Substitutions in a minibinder against an Actinophytocola DUF3558 protein

The target is a DUF3558 domain-containing protein from Actinophytocola.

Target sequence: MTRAVTKVALFLGAAGLTVLTACGGESTAGEPAATDPPASTSAEAGSPPSSEDESGDYSLSDLCGLLTAEEAEDMGAAAPGRPGNSISDGHPICTWSNETSLVVRLQEGRDLATVRPSDDVTVTETTVAGVPAIKVRTASINACEIAVETASDNLVGASAAPLSAGEGKYDPCVVADEFAAIVVPRVKDL

Starting binder sequence: RRRRRRRRRRRRRLVRLARRLVEENGGSVTRDIVIQFLLQFFFVFGSVSPKEFLSILRELVKERQ

Backbone model:
Amino acid sequence: MTRAVTKVALFLGAAGLTVLTACGGESTAGEPAATDPPASTSAEAGSPPSSEDESGDYSLSDLCGLLTAEEAEDMGAAAPGRPGNSISDGHPICTWSNETSLVVRLQEGRDLATVRPSDDVTVTETTVAGVPAIKVRTASINACEIAVETASDNLVGASAAPLSAGEGKYDPCVVADEFAAIVVPRVKDL
Amino acid sequence: RRRRRRRRRRRRRLVRLARRLVEENGGSVTRDIVIQFLLQFFFVFGSVSPKEFLSILRELVKERQ
């Protein structure tokens, strides 16, 4: 109840950014129904996500090409992946989910020099595809991440966690090990 | 004193993120939504604490009942 500090934070945030987001939010729902051309190009999705087979024709900004549908399903998730950008730093991510959630992320100009374990976060050393890595277990969300520095000074993270439908079925660190073993070599080739 | 100011700034940032997550999901946040959101971050750097974030979310949900 005594949240006077929160009141001050809201005061600053209302001035500039909300105007832009109000406009943005409307555009997603406002797809004009009058120009709905389902026509002969069927699957109007414009670009069928044929990246299921991992053609190797992807860029760093499209991390969703790093898993095939079969690989995602083997780890308890599902294709297609959902591309996005991290809220905190804007770097690209991709998420696959079903019984598990798998997230691959790439962050430029970051290294592992400052590791901060805590009572919730355990860090151990490991190896992925012959490259030194760290394994990060986060107890409060039952998640595990493999983090690797690439030769081009990028940090790659491969995270896994069981969701409600997968509770009790998956060890997040076993899944994260498999996930990293698949995606890390493919990101290195970029 | 500097340590205390730094901690207050981190908490305010976590509160803003938690409010955004709650608002984007219509005021209702499931465990799955929280996990998927938190997996976007590298936790090793200490800038986002999953345990603290969960605590803040619990407080925010109580306020909305």

All structures and binding effects described here are computed, and none is measured.

Trial 1. R31V+L39S+F45L ranks lower than the reference, the best design so far, which is initially the starting binder. In binder helix 2, Leu39 rests against target Ser101, Val103 and Ala161; serine keeps only Val103 and adds a backbone hydrogen bond to target Ser159. Binder loop residue Phe45 contacts target Arg110, Asp111, Leu112 and Leu155, whereas leucine only grazes the surface. Binder Arg31 has little contact to lose, so reduced nonpolar packing is the likely cost.

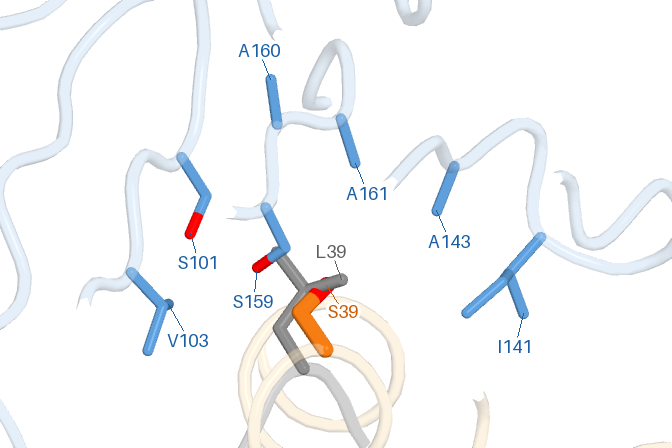
L39S near target Ser101, Val103 and Ala161, with the old side chain gray, the new one orange and target residues blue. Throughout, dashed lines are the polar contacts of just the one model drawn; the discussion ignores those that don't recur across predictions.

Trial 2. R19T+Q36D+F42M scores about level with the reference and is not kept. In the binder loop, Met42 preserves the phenylalanine's contacts with target Arg105, Glu145 and Leu155, suggesting that a ring is unnecessary. Binder Asp36 trades packing against target Leu163 for a salt bridge to target Arg82, with no net benefit evident. Binder position 19 makes no lasting contact.

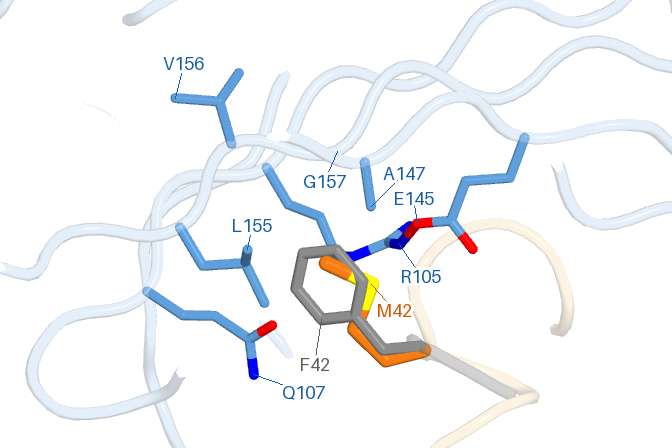
F42M beside target Arg105, Glu145 and Leu155.

Trial 3. R19H+R31D+D32A is strongly disfavored by the calculation, and no reliable binding arrangement emerges. In the reference, binder Asp32 of helix 2 lies against target Leu163 and hydrogen bonds to the side chain and backbone of target Ser164. Alanine's side chain cannot form these bonds, a plausible cause, although the charge reversal at binder position 31 may contribute.

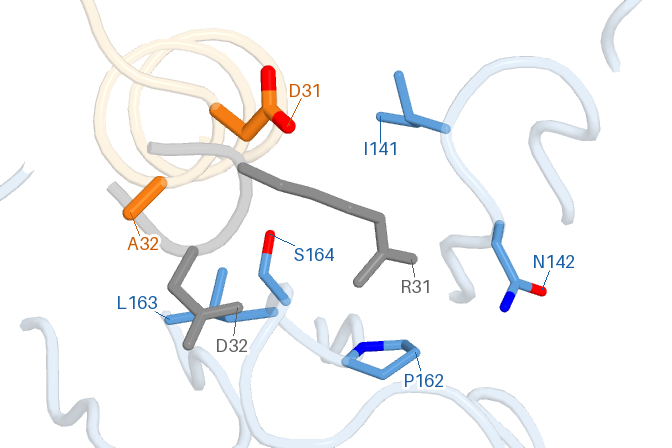
D32A+R31D near target Pro162, Leu163 and Ser164.

Trial 4. With P50L+K51Q+E63N, predicted affinity decreases. In binder helix 3, Pro50 sits against target Thr138, and binder Lys51 forms a salt bridge with target Asp119. Both interactions disappear and the binder shifts. Either loss could matter, whereas binder position 63 has no stable contact before or after.

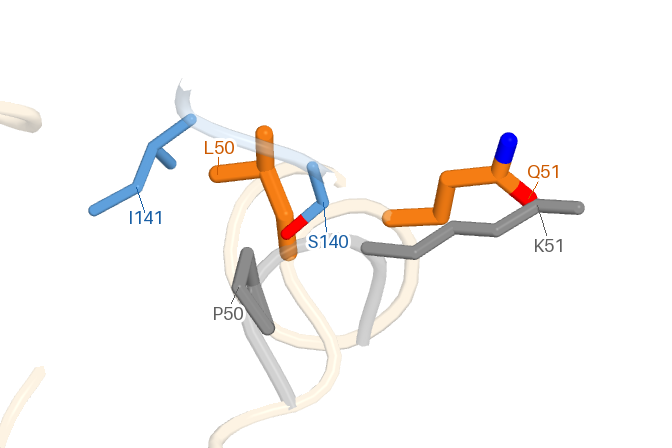
P50L+K51Q near target Ser140 and Ile141, with the old binder superimposed on the new placement.

Trial 5. L39N+F45A+L54V scores below the reference. The binder moves, and its Asn39 hydrogen bonds to target Ser101 and Ser159 but loses target Ala161. Binder Ala45 exchanges the phenylalanine's contacts for target Arg116, and binder Val54 no longer reaches target Ser140. As in trial 1, hydrogen bonds may be poor compensation for leucine's nonpolar bulk, though both trials also alter binder Phe45.

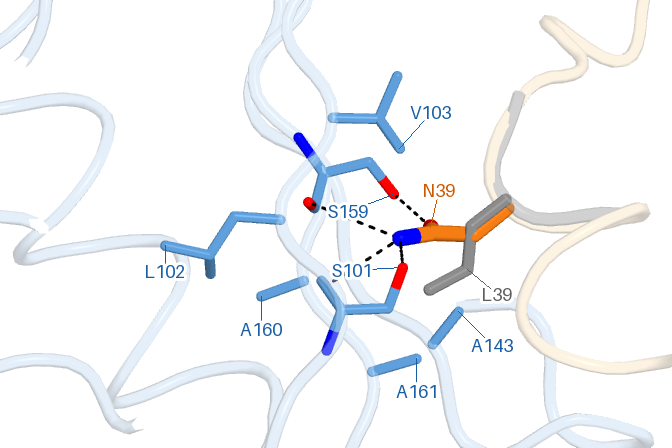
L39N among target Ser101, Val103 and Ser159, with the old binder superimposed on the new placement.

Trial 6. Q40E+V44P+F45S leaves the ranking essentially unchanged and is not kept. In binder helix 2, Glu40 retains the glutamine's contact with target Ile93, adding a salt bridge to target Arg82 and a hydrogen bond to target Thr95. Binder residue 44 moves from target Ile134 and Val136 to target Gln107, Arg110 and Val115. These contacts may offset the packing lost with binder Phe45.

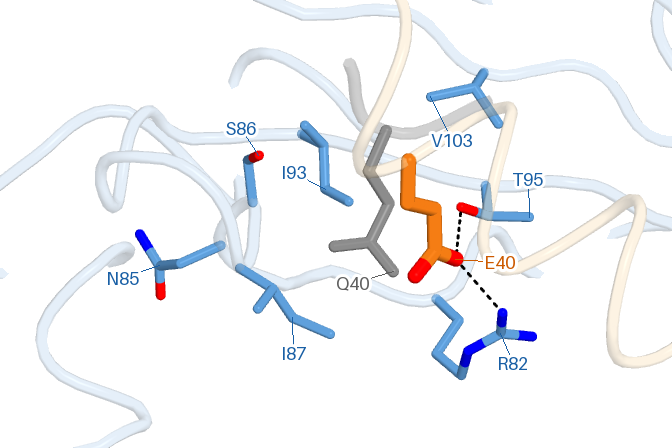
Q40E with target Arg82, Ile93 and Thr95.

Trial 7. Q36T+F42G+F45G ranks alongside the reference, which stays in place. Removing both rings leaves these loop positions with only marginal contact, while binder residue 36 switches its hydrogen bond from target Ser97 to Ser101. The binder repositions, bringing its helix 1 residues Leu17 and Arg20 against target Ile87. That may compensate; neither ring appears indispensable here.

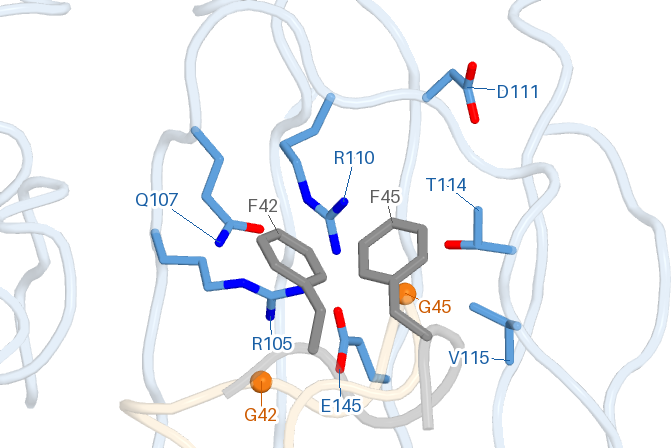
F42G+F45G near target Arg105, Arg110, Val115 and Glu145.

Trial 8. The calculation neither favors nor disfavors Q40E+F45W+E59N, and the reference stands. Binder Trp45 keeps the contact with target Leu155 and reaches target Gln107, Val115 and Ala147, so this largely nonpolar patch seems to accommodate a bigger ring. Binder Glu40 hydrogen bonds to target Thr95, this time without the salt bridge. Binder position 59 stays out of contact.

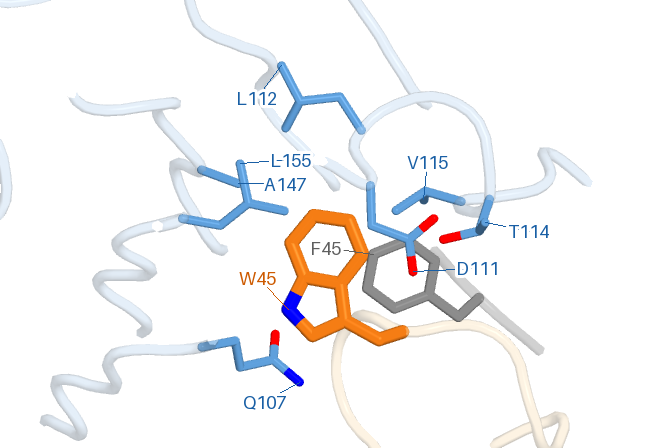
F45W against target Gln107, Val115, Ala147 and Leu155.

Trial 9. Q36R+F37P+F42Y is predicted to destabilize the complex substantially. Binder position 36 loses target Ser97 and Leu163, binder position 37 loses target Ile87, and Tyr42 of the displaced binder only brushes target Arg105 and Thr138. Proline, which lacks a backbone amide hydrogen, may distort helix 2, but its effect is not isolated.

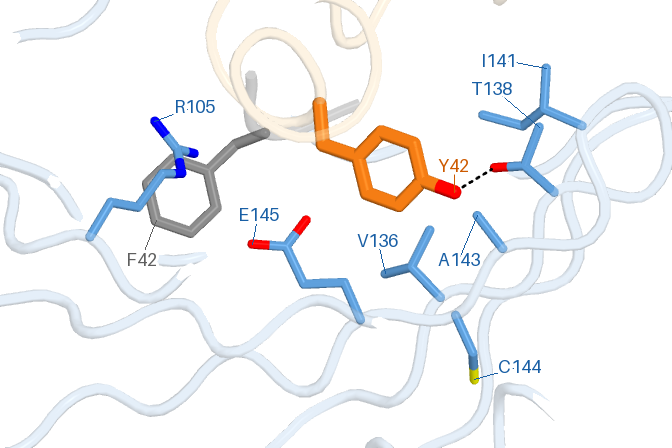
F42Y near target Arg105, Thr138 and Glu145.

Trial 10. D32M+P50L+K51T ranks far lower, and the binder cannot be placed with confidence. Methionine cannot reproduce the hydrogen bonds from binder Asp32 to target Ser164, and threonine lacks the charge that pairs binder Lys51 with target Asp119. Binder Pro50, which meets target Thr138, is also replaced. The suspected costs of trials 3 and 4 may both apply.

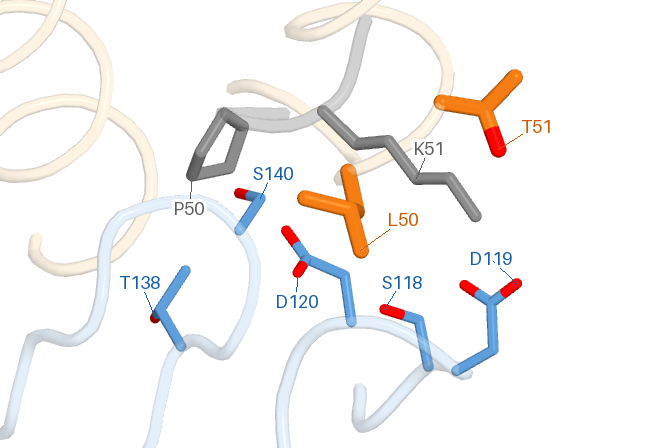
P50L+K51T near target Asp119, Asp120 and Thr138, with the variant superimposed on the earlier design's placement.

Trial 11. Predicted affinity is little changed by R10P+F42K+E63A, which is not kept. Binder Lys42 leaves the phenylalanine's site around target Arg105 and Leu155 to form a salt bridge with target Asp89. It also approaches target Arg110, whose like charge may cancel the benefit. Binder positions 10 and 63 form no persistent contacts.

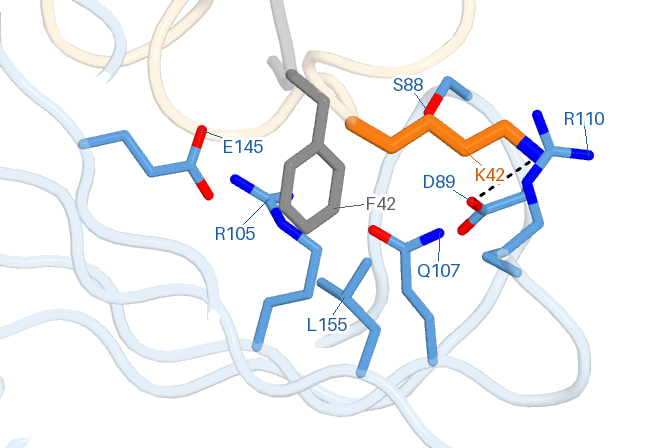
F42K with target Ser88, Asp89, Gln107 and Arg110.

Trial 12. F41Y+F42N+P50V ranks higher and becomes the reference. Binder Tyr41 keeps the contact with target Ser88, adding a backbone hydrogen bond there and packing against target Ile87. Binder Asn42 hydrogen bonds to target Asp89 without bringing a positive charge near the target's arginines. Binder Val50 touches target Ile141 as well as Thr138. The binder also shifts, so its Gln40 bonds backbone to backbone with target Ile87. Any of the three substitutions could contribute.

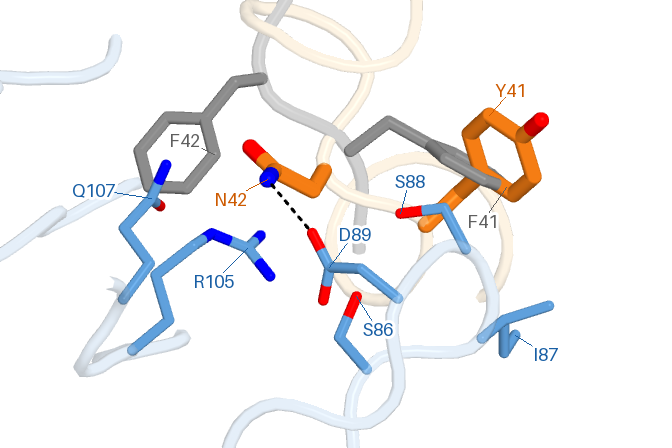
F42N+F41Y near target Ile87, Ser88, Asp89 and Arg105, with the old binder superimposed on the new placement.

Trial 13. S28N+Q40E+V44P scores about the same as the new reference and is not kept. As the binder shifts, its Glu40 gains the salt bridge to target Arg82 but gives up target Ile87, possibly an even exchange. Binder Pro44 retains target Val136 while losing the valine's contacts with target Val115 and Glu145. Binder loop position 28 does not engage the target.

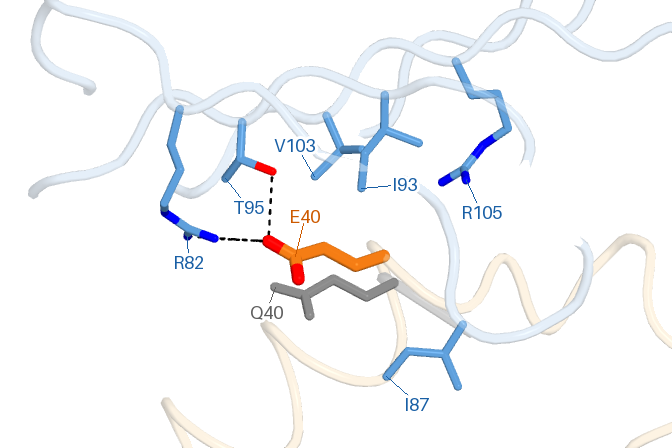
Q40E among target Arg82, Ile87, Ile93 and Thr95.

Trial 14. L38I+Q40E+G46Q is favored by the calculation and carried forward. Where glycine has no stable contact, binder loop residue Gln46 hydrogen bonds to target Ser88, Asp89 and Arg110 in a shifted complex. Binder Ile38 meets target Ile141, as leucine does. Because binder Glu40 makes the same contacts as in the neutral trial 13, the new glutamine is the likeliest source of the gain, although it is not tested alone.

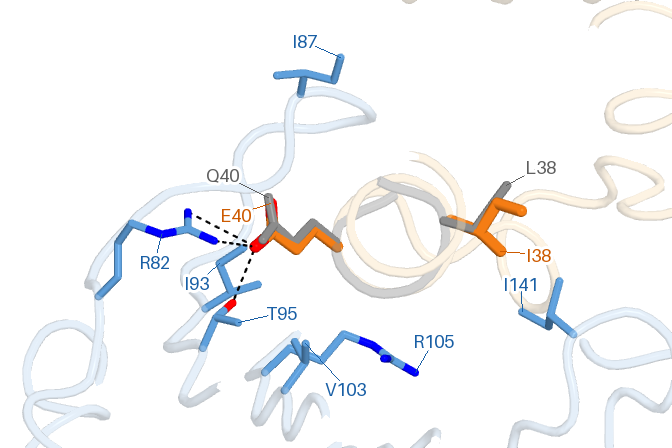
Q40E+L38I with target Arg82, Thr95 and Ile141.

Trial 15. D32Y+F45A+Q46A scores far below the reference. Binder Tyr32 still touches target Leu163 but loses the hydrogen bonds to target Ser164. Binder Ala45 keeps a backbone bond to target Arg110 while losing the ring's packing against target Arg105, Val115, Ala147 and Leu155. Binder Ala46 forfeits all the glutamine's contacts. The penalty cannot be divided among these sites.

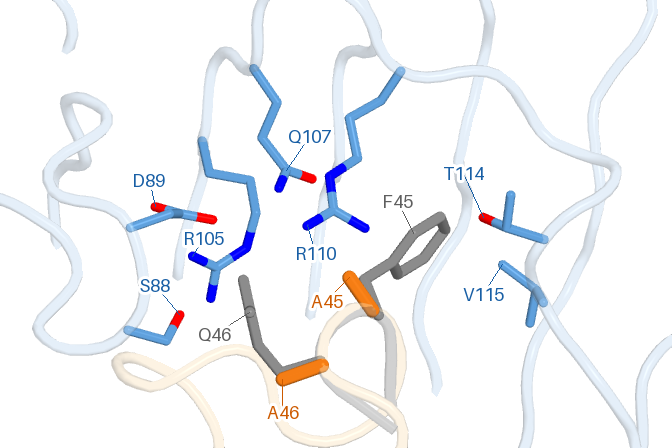
F45A+Q46A near target Ser88, Asp89, Arg110 and Val115.

Trial 16. With N42H+F45L+V50D, predicted affinity decreases sharply. Binder Asp50 loses the valine's packing against target Thr138 and, despite a hydrogen bond to target Ser140, puts a negative charge near target Asp120. The salt bridge from binder Lys51 to target Asp119 also disappears, making repulsion a plausible cause. Binder Leu45, however, covers less of the target than phenylalanine, and binder His42 switches a hydrogen bond from target Gln107 to Glu145.

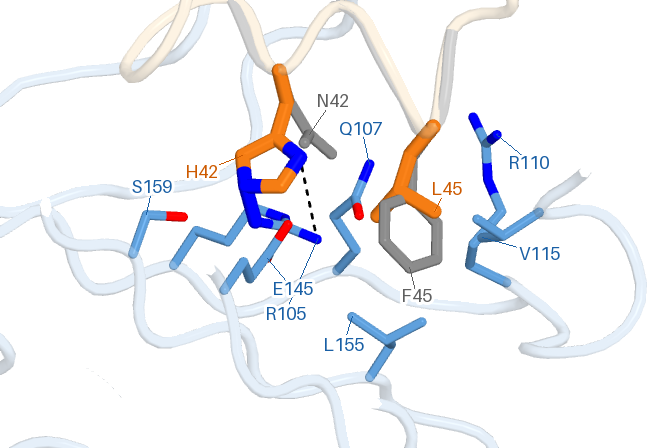
F45L+N42H beside target Arg105, Val115, Glu145 and Leu155.

Trial 17. R10E+S28N+V44P is predicted to stabilize the complex and is kept. Binder Pro44 retains target Val115 and Val136 but loses target Val121, while binder positions 10 and 28 have no lasting contacts. The binder resettles, with its Leu39 gaining target Ser101 and Ala161 and its Phe45 losing target Ala147. These mixed changes do not clearly explain the gain, particularly as S28N+V44P also appears in the neutral trial 13.

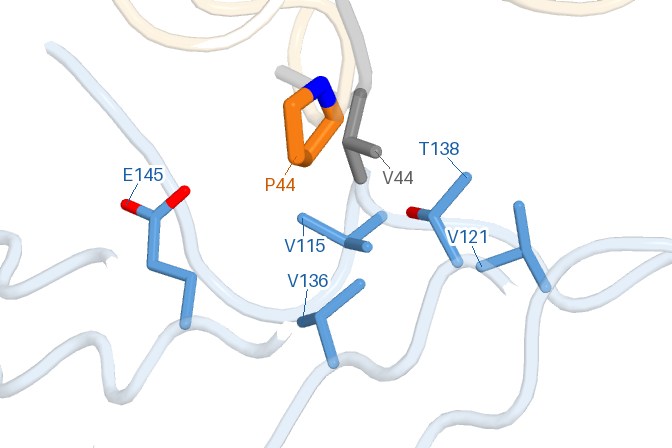
V44P near target Val115, Val121 and Val136.

The best design overall combines trials 12, 14 and 17, carrying R10E+S28N+L38I+Q40E+F41Y+F42N+V44P+G46Q+P50V. It ranks far higher than the starting binder, and its interface is predicted with confidence.

Final binder sequence: RRRRRRRRRERRRLVRLARRLVEENGGNVTRDIVIQFILEYNFPFQSVSVKEFLSILRELVKERQ

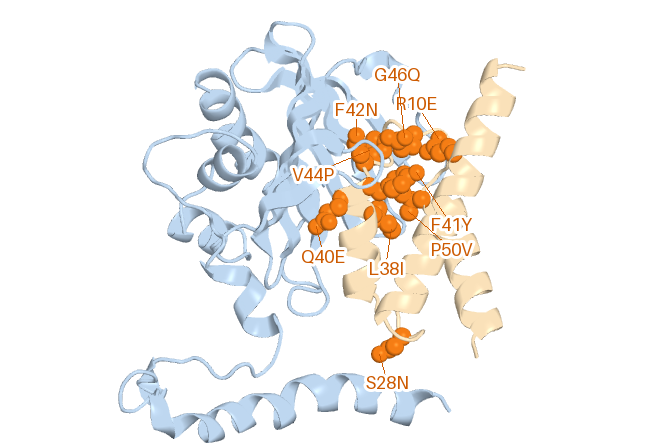
The whole final complex, with the target pale blue, the binder pale orange and side chains that differ from the start as orange spheres.

The predictions favor an interface carried by binder helix 2 and the following loop, although each preference is inferred from grouped substitutions. Binder position 32 appears to need a short hydrogen bond acceptor, aspartate, facing target Ser164. Nonpolar side chains suit the middle of the helix: binder Ile35, Phe37 and Ile38 meet target Leu163, Ile87 and Ile141, respectively, and binder Leu39 covers target Val103 and Ala161. Binder position 40 accepts glutamine or glutamate near target Arg82 and Thr95, and an aromatic residue at binder position 41 lies against target Ser88.

In the binder loop, the favored combination places neutral polar Asn42 and Gln46 near target Gln107 and Ser88, with binder Pro44 and Phe45 over target Val115, Val136 and Leu155. Binder positions 42 and 45 tolerate varied side chains in the starting design, though perhaps less so later. In binder helix 3, the calculation favors compact, nonpolar Val50 against target Thr138 and a positive residue at position 51 near target Asp119 and Asp120. It disfavors binders that replace Asp32, make position 39 polar, put proline at position 37, place an acid at position 50, or combine Leu50 with loss of Lys51.